The target is the UPF0386 protein TM5383_01118 from Rhodobacterales.

Target sequence: MNAHATAERSFPCDLIKSRHPLNISKHEQRVLHELALGGSIHHERGENGKIYAVTCFTRAGHVLADCTLDVFLRLRKRRLIRSQNGQPYRASAKGIKAVRAQLNQR

Starting nanobody, numbered sequentially along its chain: QVQLVETGGGLVQTGGSLRLSCKASGRIFLAYSMGWFRQAPGKERDFVAKIGMQGRYTTYADSVKGRFTISRDNASNMVYLLMNNLKPEDTAVYYCAALSIGDVTITNPRDFDYWGQGTQVTVSS

Modelled complex:
């Protein structure tokens, strides 16, 4: 656990396993929330093998404009989203926890 | 489930121009790269052109570079192939196709997921 002593009637987190809490922006949180609900991020790689374009779809099939390429790259760098074998990206377990932590602070 | 319908084929003289259209229906058109292929009598289905989901990358077969232009209109779910300076060897059935894997280097027809029924283009000499 470990969080921490505590101090407080509140949390320590469960930041769990990390000394630094994840800091995600509003756009990143909206994207992660939609992925947790069943959305996906589709990507396209260019000739150099790098992803040059992404489109995030909600479960209902609507485009979520918050998911710019920059937002996608930050989410991937922090391992908040995952892909298997070139398939569309989904939220990782870490990403789902990050969404829940943000919601609990409201 | 994407359904693709080609239109715009026909008979044209050598040196002429023609624009093919492909209407995509179904969900998530933006999630697909789109391509054109062609098949002449007695030949295999050959790659012609491909455009990425955002429209930024285009790829052309060497035989059509500089003469053909692929484009897409994502607001109307349309893909186009503008064919200029047509030659008799361009005579074929032209197919619109959709690819769900996001890699601009994929041009093999076996890798494409959805296909239209084709439209005939005949270039007379």
């Amino acid at each position: 656990m470990n969080a921490h002593a505590t101090a407080e009637r509140s949390f320590p987190c469960d930041l769990i396993k990390s000394r630094h809490p994840l800091n995600i922006s509003k756009h990143e949180q909206r994207v992660l929330h939609e992925l947790a609900l069943g959305g996906s991020i589709h990507h396209e790689r260019g000739e150099n093998g790098k992803i040059y374009a992404v489109t995030c779809f909600t479960r209902a099939g609507h485009v979520l404009a918050d998911c710019t390429l920059d937002v996608f790259l930050r989410l991937r760098k922090r391992r908040l989203i995952r892909s298997q074998n070139g398939q569309p990206y989904r939220a990782s377990a870490k990403g789902i926890k990050a969404v829940r932590a943000q919601l609990n602070q409201r | 489930q994407v359904q693709l319908v080609e239109t715009g084929g026909g008979l044209v003289q050598t040196g002429g121009s023609l624009r093919l259209s492909c209407k995509a229906s179904g969900r998530i058109f933006l999630a697909y790269s789109m391509g054109w292929f062609r098949q002449a009598p007695g030949k295999e289905r050959d790659f012609v052109a491909k455009i990425g989901m955002q429209g930024r990358y285009t790829t052309y077969a060497d035989s059509v570079k500089g003469r053909f232009t692929i484009s897409r209109d994502n607001a109307s779910n349309m893909v186009y192939l503008l064919m200029n300076n047509l030659k008799p060897e361009d005579t074929a059935v032209y197919y619109c196709a959709a690819l769900s894997i996001g890699d601009v280097t994929i041009t093999n027809p076996r890798d494409f997921d959805y296909w239209g029924q084709g439209t005939q283009v005949t270039v007379s000499s």

All structures and binding changes here are predicted by computation, and none has been measured.

## Mutant 1

Q: Do the nanobody substitutions L30Q+T105G raise predicted binding?

A: They don't; they lower it. In the starting design, our baseline, L30 in CDR1 rests against target F57, and T105 in CDR3 against target E47. The mutant has no reliable pose, so its contacts are unknown, but a polar glutamine and a bare glycine could each weaken that packing.

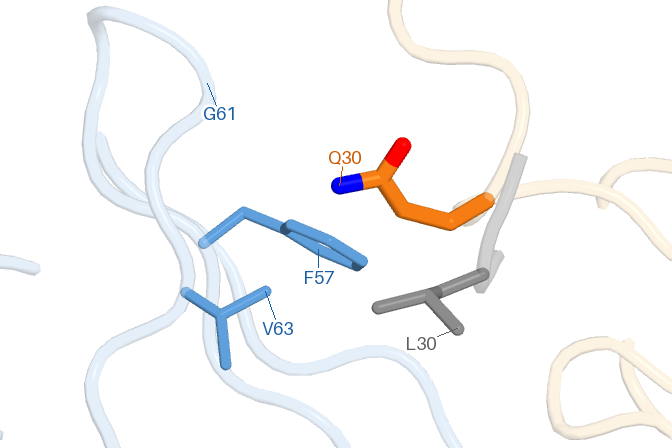
L30Q near target F57, G61 and V63, with the old side chain gray, the new one orange and target residues blue. Throughout, dashed lines are the polar contacts of just the one model drawn; the text goes by what most predictions agree on, which may be fewer bonds.

## Mutant 2

Q: Does R27Q+A31L+S33N make the nanobody bind better in the model?

A: No, it binds far worse. Of these CDR1 residues, R27 has no steady contact, A31 sits against target H42 and F57, and S33 hydrogen-bonds to target E44. Leucine may be too large for the alanine's place, but with three substitutions and an uncertain pose, that is a guess.

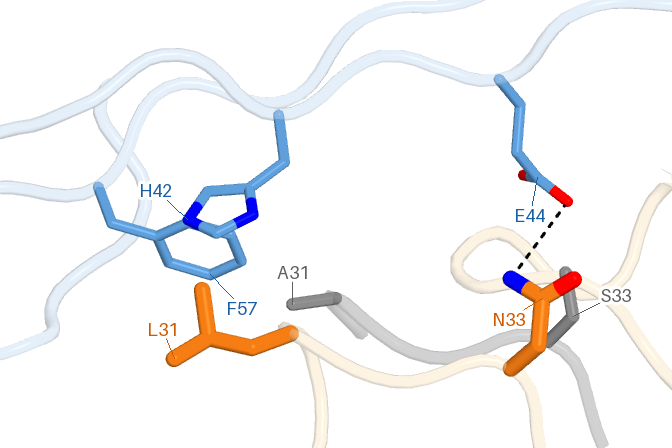
A31L and S33N beside target H42, E44 and F57.

## Mutant 3

Q: Would L30R+S33G+M53R make predicted binding worse or better?

A: Better, and this becomes the baseline. In CDR1, R30 trades target F57 for V63, while G33 gives up the serine's bond to target E44. In CDR2, R53 keeps the methionine's packing and backbone hydrogen bond with target E44 and adds a bond to the backbone of target H43. Binder Y57 also reaches target E47. A positive side chain beside a glutamate plausibly helps, though the three substitutions share the credit.

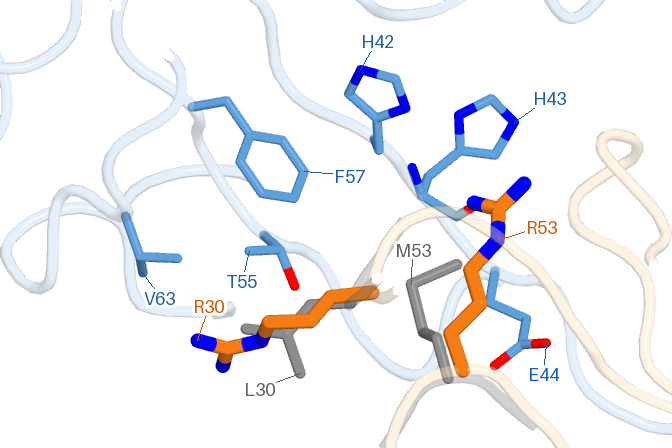
M53R and L30R with target H43, E44, F57 and V63.

## Mutant 4

Q: Can you say whether R53H+G102P raises predicted binding?

A: It doesn't; it lowers it, and the pose is unresolved. Histidine may be too short to reach the backbone of target H43 as arginine does. In CDR3, G102 pairs backbone to backbone with target R45, and proline, being rigid and lacking an amide hydrogen, could disrupt that pairing.

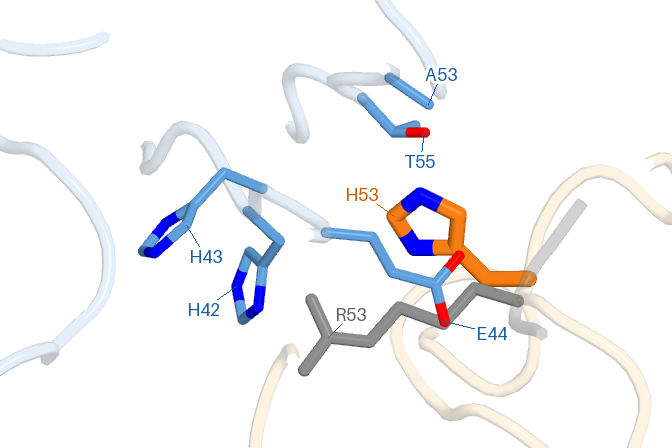
R53H near target H42, H43 and E44.

## Mutant 5

Q: Is I28Y+A31K+G102R expected to bind better?

A: No, far worse. In the baseline, CDR1's I28 touches target F57, A31 touches target H42 and F57, and G102 lies along target R45. Long, charged side chains may crowd the places of those two small residues, but the model finds no dependable pose to check.

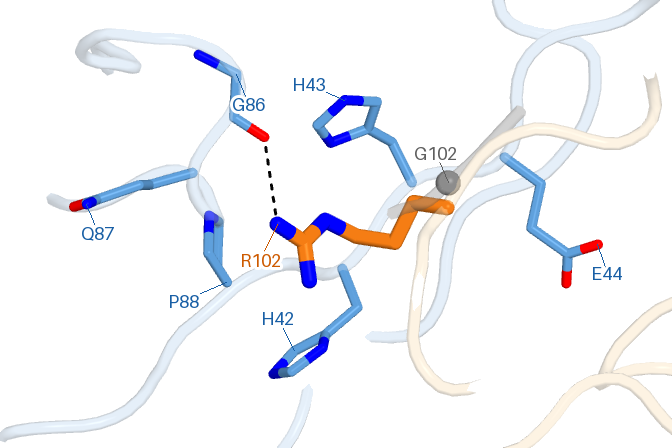
G102R among target H43, E44, G86 and Q87.

## Mutant 6

Q: Would I28Y alone be worse or better in the model?

A: Better, so it joins the baseline. Tyrosine keeps the isoleucine's contact with target F57 and extends to target G61, probably because its ring covers more surface. This suggests that the previous mutant's loss involves A31K, G102R or both.

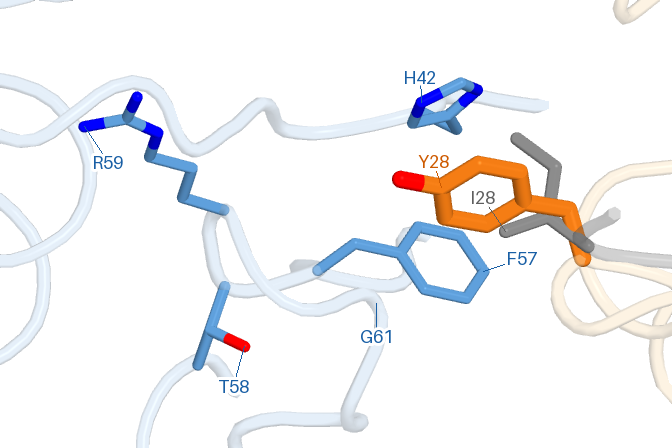
I28Y beside target F57, R59 and G61.

## Mutant 7

Q: Does Y28W+G52R+R53P raise predicted binding?

A: It doesn't; it lowers it sharply, leaving no trustworthy pose. Tryptophan enlarges the ring lying on target F57 and G61. In CDR2, G52 only grazes target E44 and Y52, yet may have no room for arginine. Proline at binder position 53 cannot make the side-chain bond to target H43 and may upset the backbone bond to E44. Any of these could contribute.

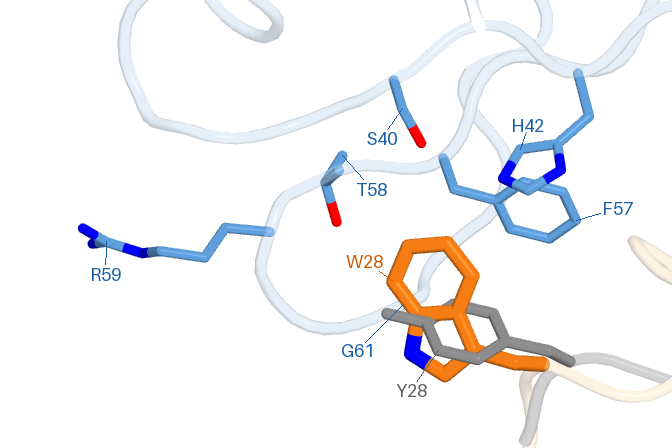
Y28W near target H42, F57 and G61.

## Mutant 8

Q: Does Y28K+R53K improve binding in the model?

A: Yes, binding goes up, and both lysines are carried forward. K28 still covers target F57 and G61, so an aromatic ring seems unnecessary there. K53 keeps the arginine's bonds to target H43 and E44.

The differences lie elsewhere. Binder Q54 gains a backbone bond to target E44 and packs against target Y52, and binder I101 meets target G86, while binder R27 loses a bond to the backbone of target A60. The nanobody may settle a little differently, but neither lysine's own contacts explain the gain.

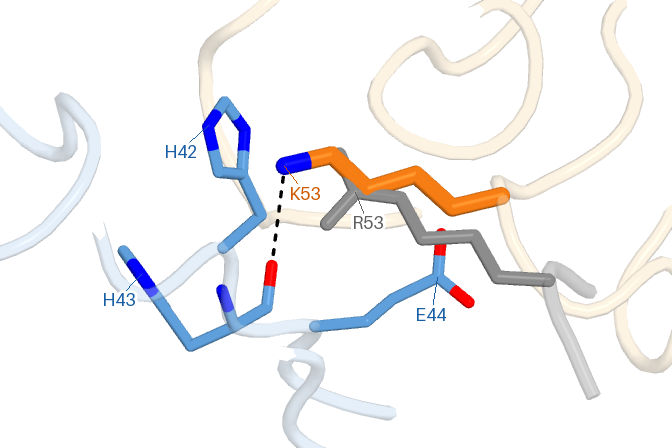
R53K with target H42, H43 and E44.

## Mutant 9

Q: Would Y57G in the nanobody make predicted binding worse or better?

A: Far worse. This CDR2 tyrosine lies across target G46, E47 and Y52, whereas glycine only brushes Y52. Other contacts shift too: binder Q54 exchanges target E44 and Y52 for bonds to V54 and T55, and binder R30 replaces K28 on target F57. The ring probably both buries surface and steadies the pose.

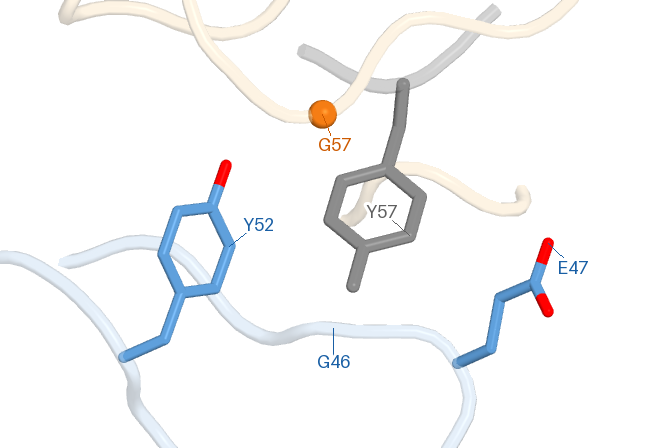
Y57G beside target G46, E47 and Y52.

## Mutant 10

Q: Can you say whether Q54N+G102Y raises predicted binding?

A: It doesn't; it lowers it greatly, and the pose becomes uncertain. The shorter asparagine may lose Q54's packing against target Y52 and A53. Tyrosine puts a large ring where G102 makes backbone bonds with target R45 and G86, a close approach that may leave little space.

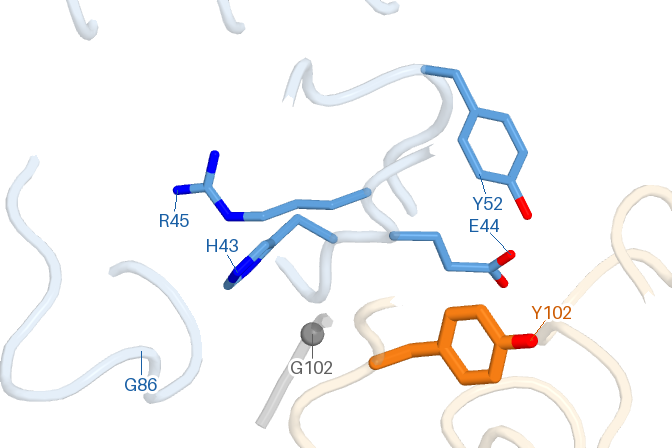
G102Y among target H43, E44, R45 and G86.

## Mutant 11

Q: Is A31D+G52S expected to bind better?

A: No, far worse. Aspartate brings a charge to the spot where A31's methyl meets the rings of target H42 and F57, which could be costly to bury. Serine adds a side chain where binder G52 skims target E44. With no clear pose, their effects cannot be separated.

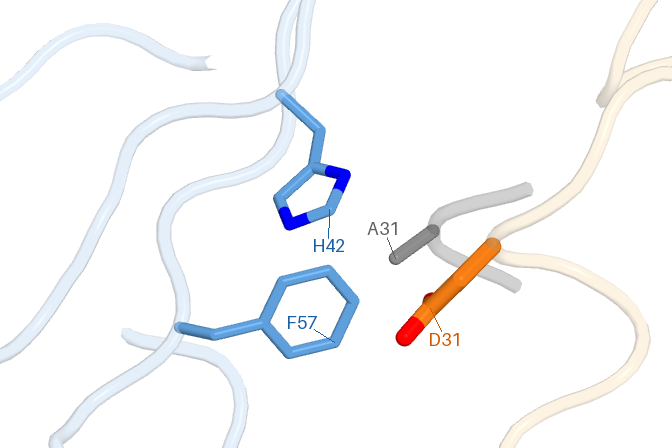
A31D next to target H42 and F57.

## Mutant 12

Q: Would S100N+I101L be worse or better in the model?

A: Better, and the pair enters the baseline. In CDR3, L101 keeps the isoleucine's contact with target G86 and adds Q87. N100, like the serine, only skirts the target, now at H42, Q87 and P88. Binder T105 regains its packing on target E47, while G102 loses its backbone bond to target G86. Leucine's shape may fit this loop better, though it is not tested alone.

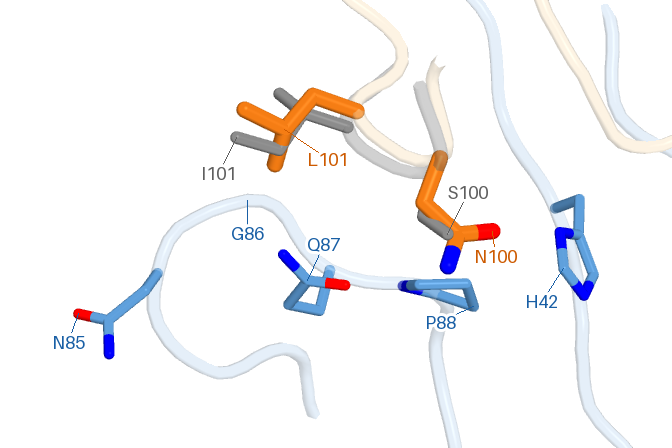
I101L and S100N with target H42, G86, Q87 and P88.

## Mutant 13

Q: Does L101F+G102D raise predicted binding?

A: It doesn't; it lowers it steeply, with no convincing pose. Phenylalanine may be too bulky where leucine meets target G86 and Q87. Aspartate could disturb the backbone pairing with target R45 and puts a negative charge near target E44.

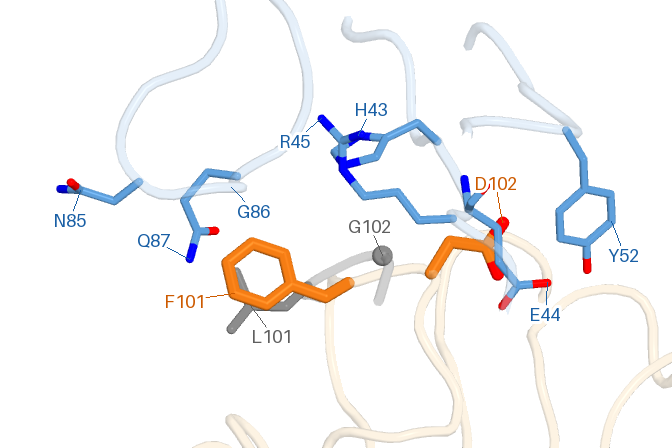
L101F and G102D, laid onto the baseline's pose, near target E44, R45, G86 and Q87.

## Mutant 14

Q: Does R30Q+Y57V improve binding in the model?

A: No, it binds far worse. Binder position 30 touches the target only lightly, near F57 and V63, with either residue. Valine at binder position 57 keeps target Y52 but loses G46 and E47. Given the result with Y57G, the missing ring is the likelier cause.

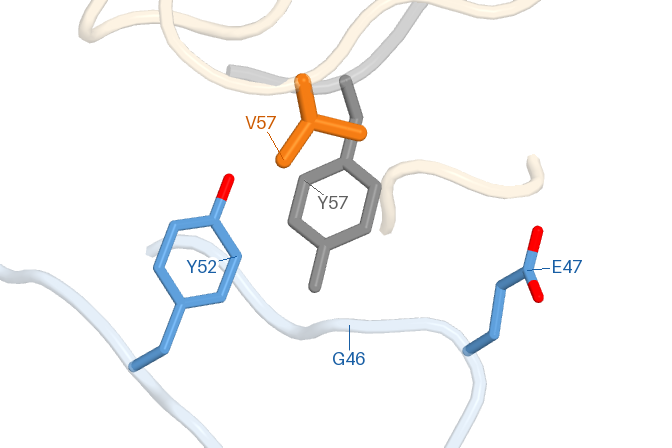
Y57V beside target G46, E47 and Y52.

## Mutant 15

Q: Would G52A+Y57R+G102A make predicted binding worse or better?

A: Far worse. Arginine might seem a match for target E47, but it replaces the ring spanning target G46, E47 and Y52. The alanines add methyl groups where the glycines approach target E44 and R45. No firm pose emerges to show which matters most.

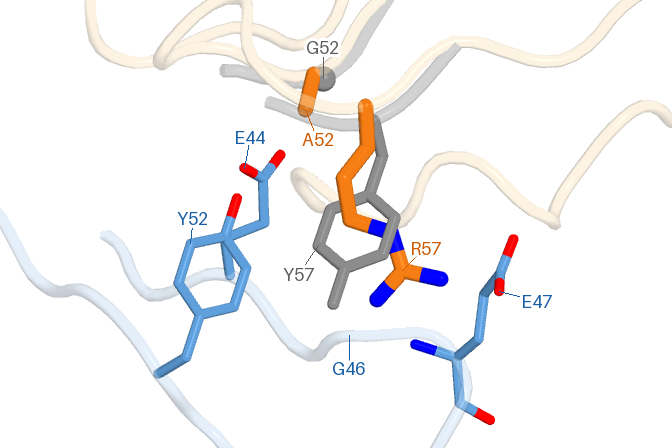
Y57R and G52A, laid onto the baseline's pose, near target E44, G46, E47 and Y52.

## Mutant 16

Q: Can you say whether G102S alone raises predicted binding?

A: It doesn't; it lowers it greatly. Serine keeps the backbone pairing with target R45, adds a hydrogen bond to target H43 and packs against H43 and E44, so the contacts do not explain the loss. Glycine may allow a backbone shape or close fit that a side chain strains, which would agree with every replacement tried here.

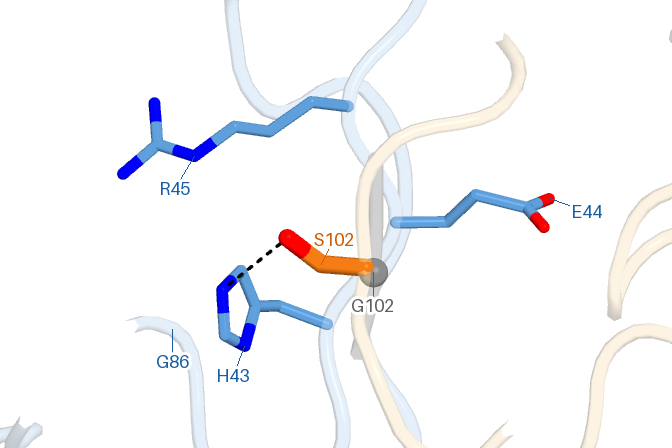
G102S among target H43, E44, R45 and G86.

## Mutant 17

Q: Is Q54Y+Y57F expected to bind better?

A: No, binding stays about the same, and the baseline stands. Binder F57 covers target G46, E47 and Y52 as tyrosine does, suggesting that the ring matters more than the hydroxyl. Binder Y54 packs against target E44, Y52, A53 and V54 and hydrogen-bonds to T55. However, the glutamine's backbone bond to target E44 disappears, as does binder T105's contact with target E47, so gains and losses may cancel.

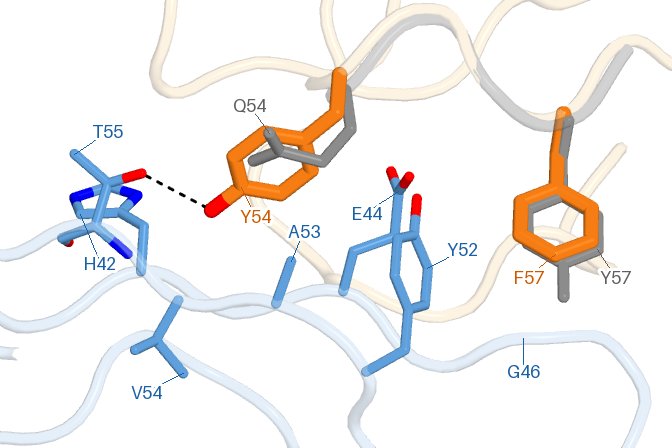
Q54Y and Y57F with target E44, G46, Y52, A53 and T55.

## What the target wants

The best design is mutant 12, which carries I28K+L30R+S33G+M53K+S100N+I101L relative to the start. It is predicted to bind far better than the starting nanobody, with a confidently modelled interface.

Final sequence: QVQLVETGGGLVQTGGSLRLSCKASGRKFRAYGMGWFRQAPGKERDFVAKIGKQGRYTTYADSVKGRFTISRDNASNMVYLLMNNLKPEDTAVYYCAALNLGDVTITNPRDFDYWGQGTQVTVSS

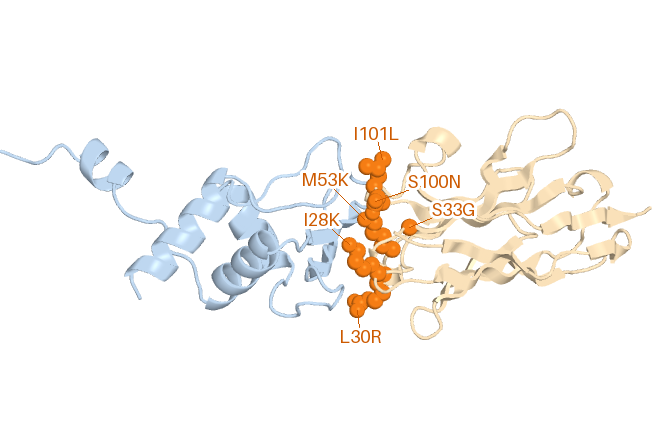
The final complex, with the target pale blue, the nanobody pale orange and side chains that differ from the start as orange spheres.

The predictions favor a binder that hydrogen-bonds along the target's stretch from H43 to R45. Binder K53 engages H43 and E44, Q54 bonds to E44, and G102 and V104 pair with the backbone of R45. Binder position 53 does well with a long, positive side chain, and position 102 appears to need glycine.

Around this core, the model favors an aromatic ring at binder position 57 over target G46, E47 and Y52. It also favors a side chain at binder position 28 long enough to span target F57 and G61, such as lysine or tyrosine. Leucine at binder position 101, together with N100, suits the target's loop at G86 and Q87.

The predictions argue against removing the ring at binder position 57 or adding any side chain at 102, even one that makes new contacts. Binder A31 and G52 also seem best left small, although their replacements are only ever tested alongside other substitutions.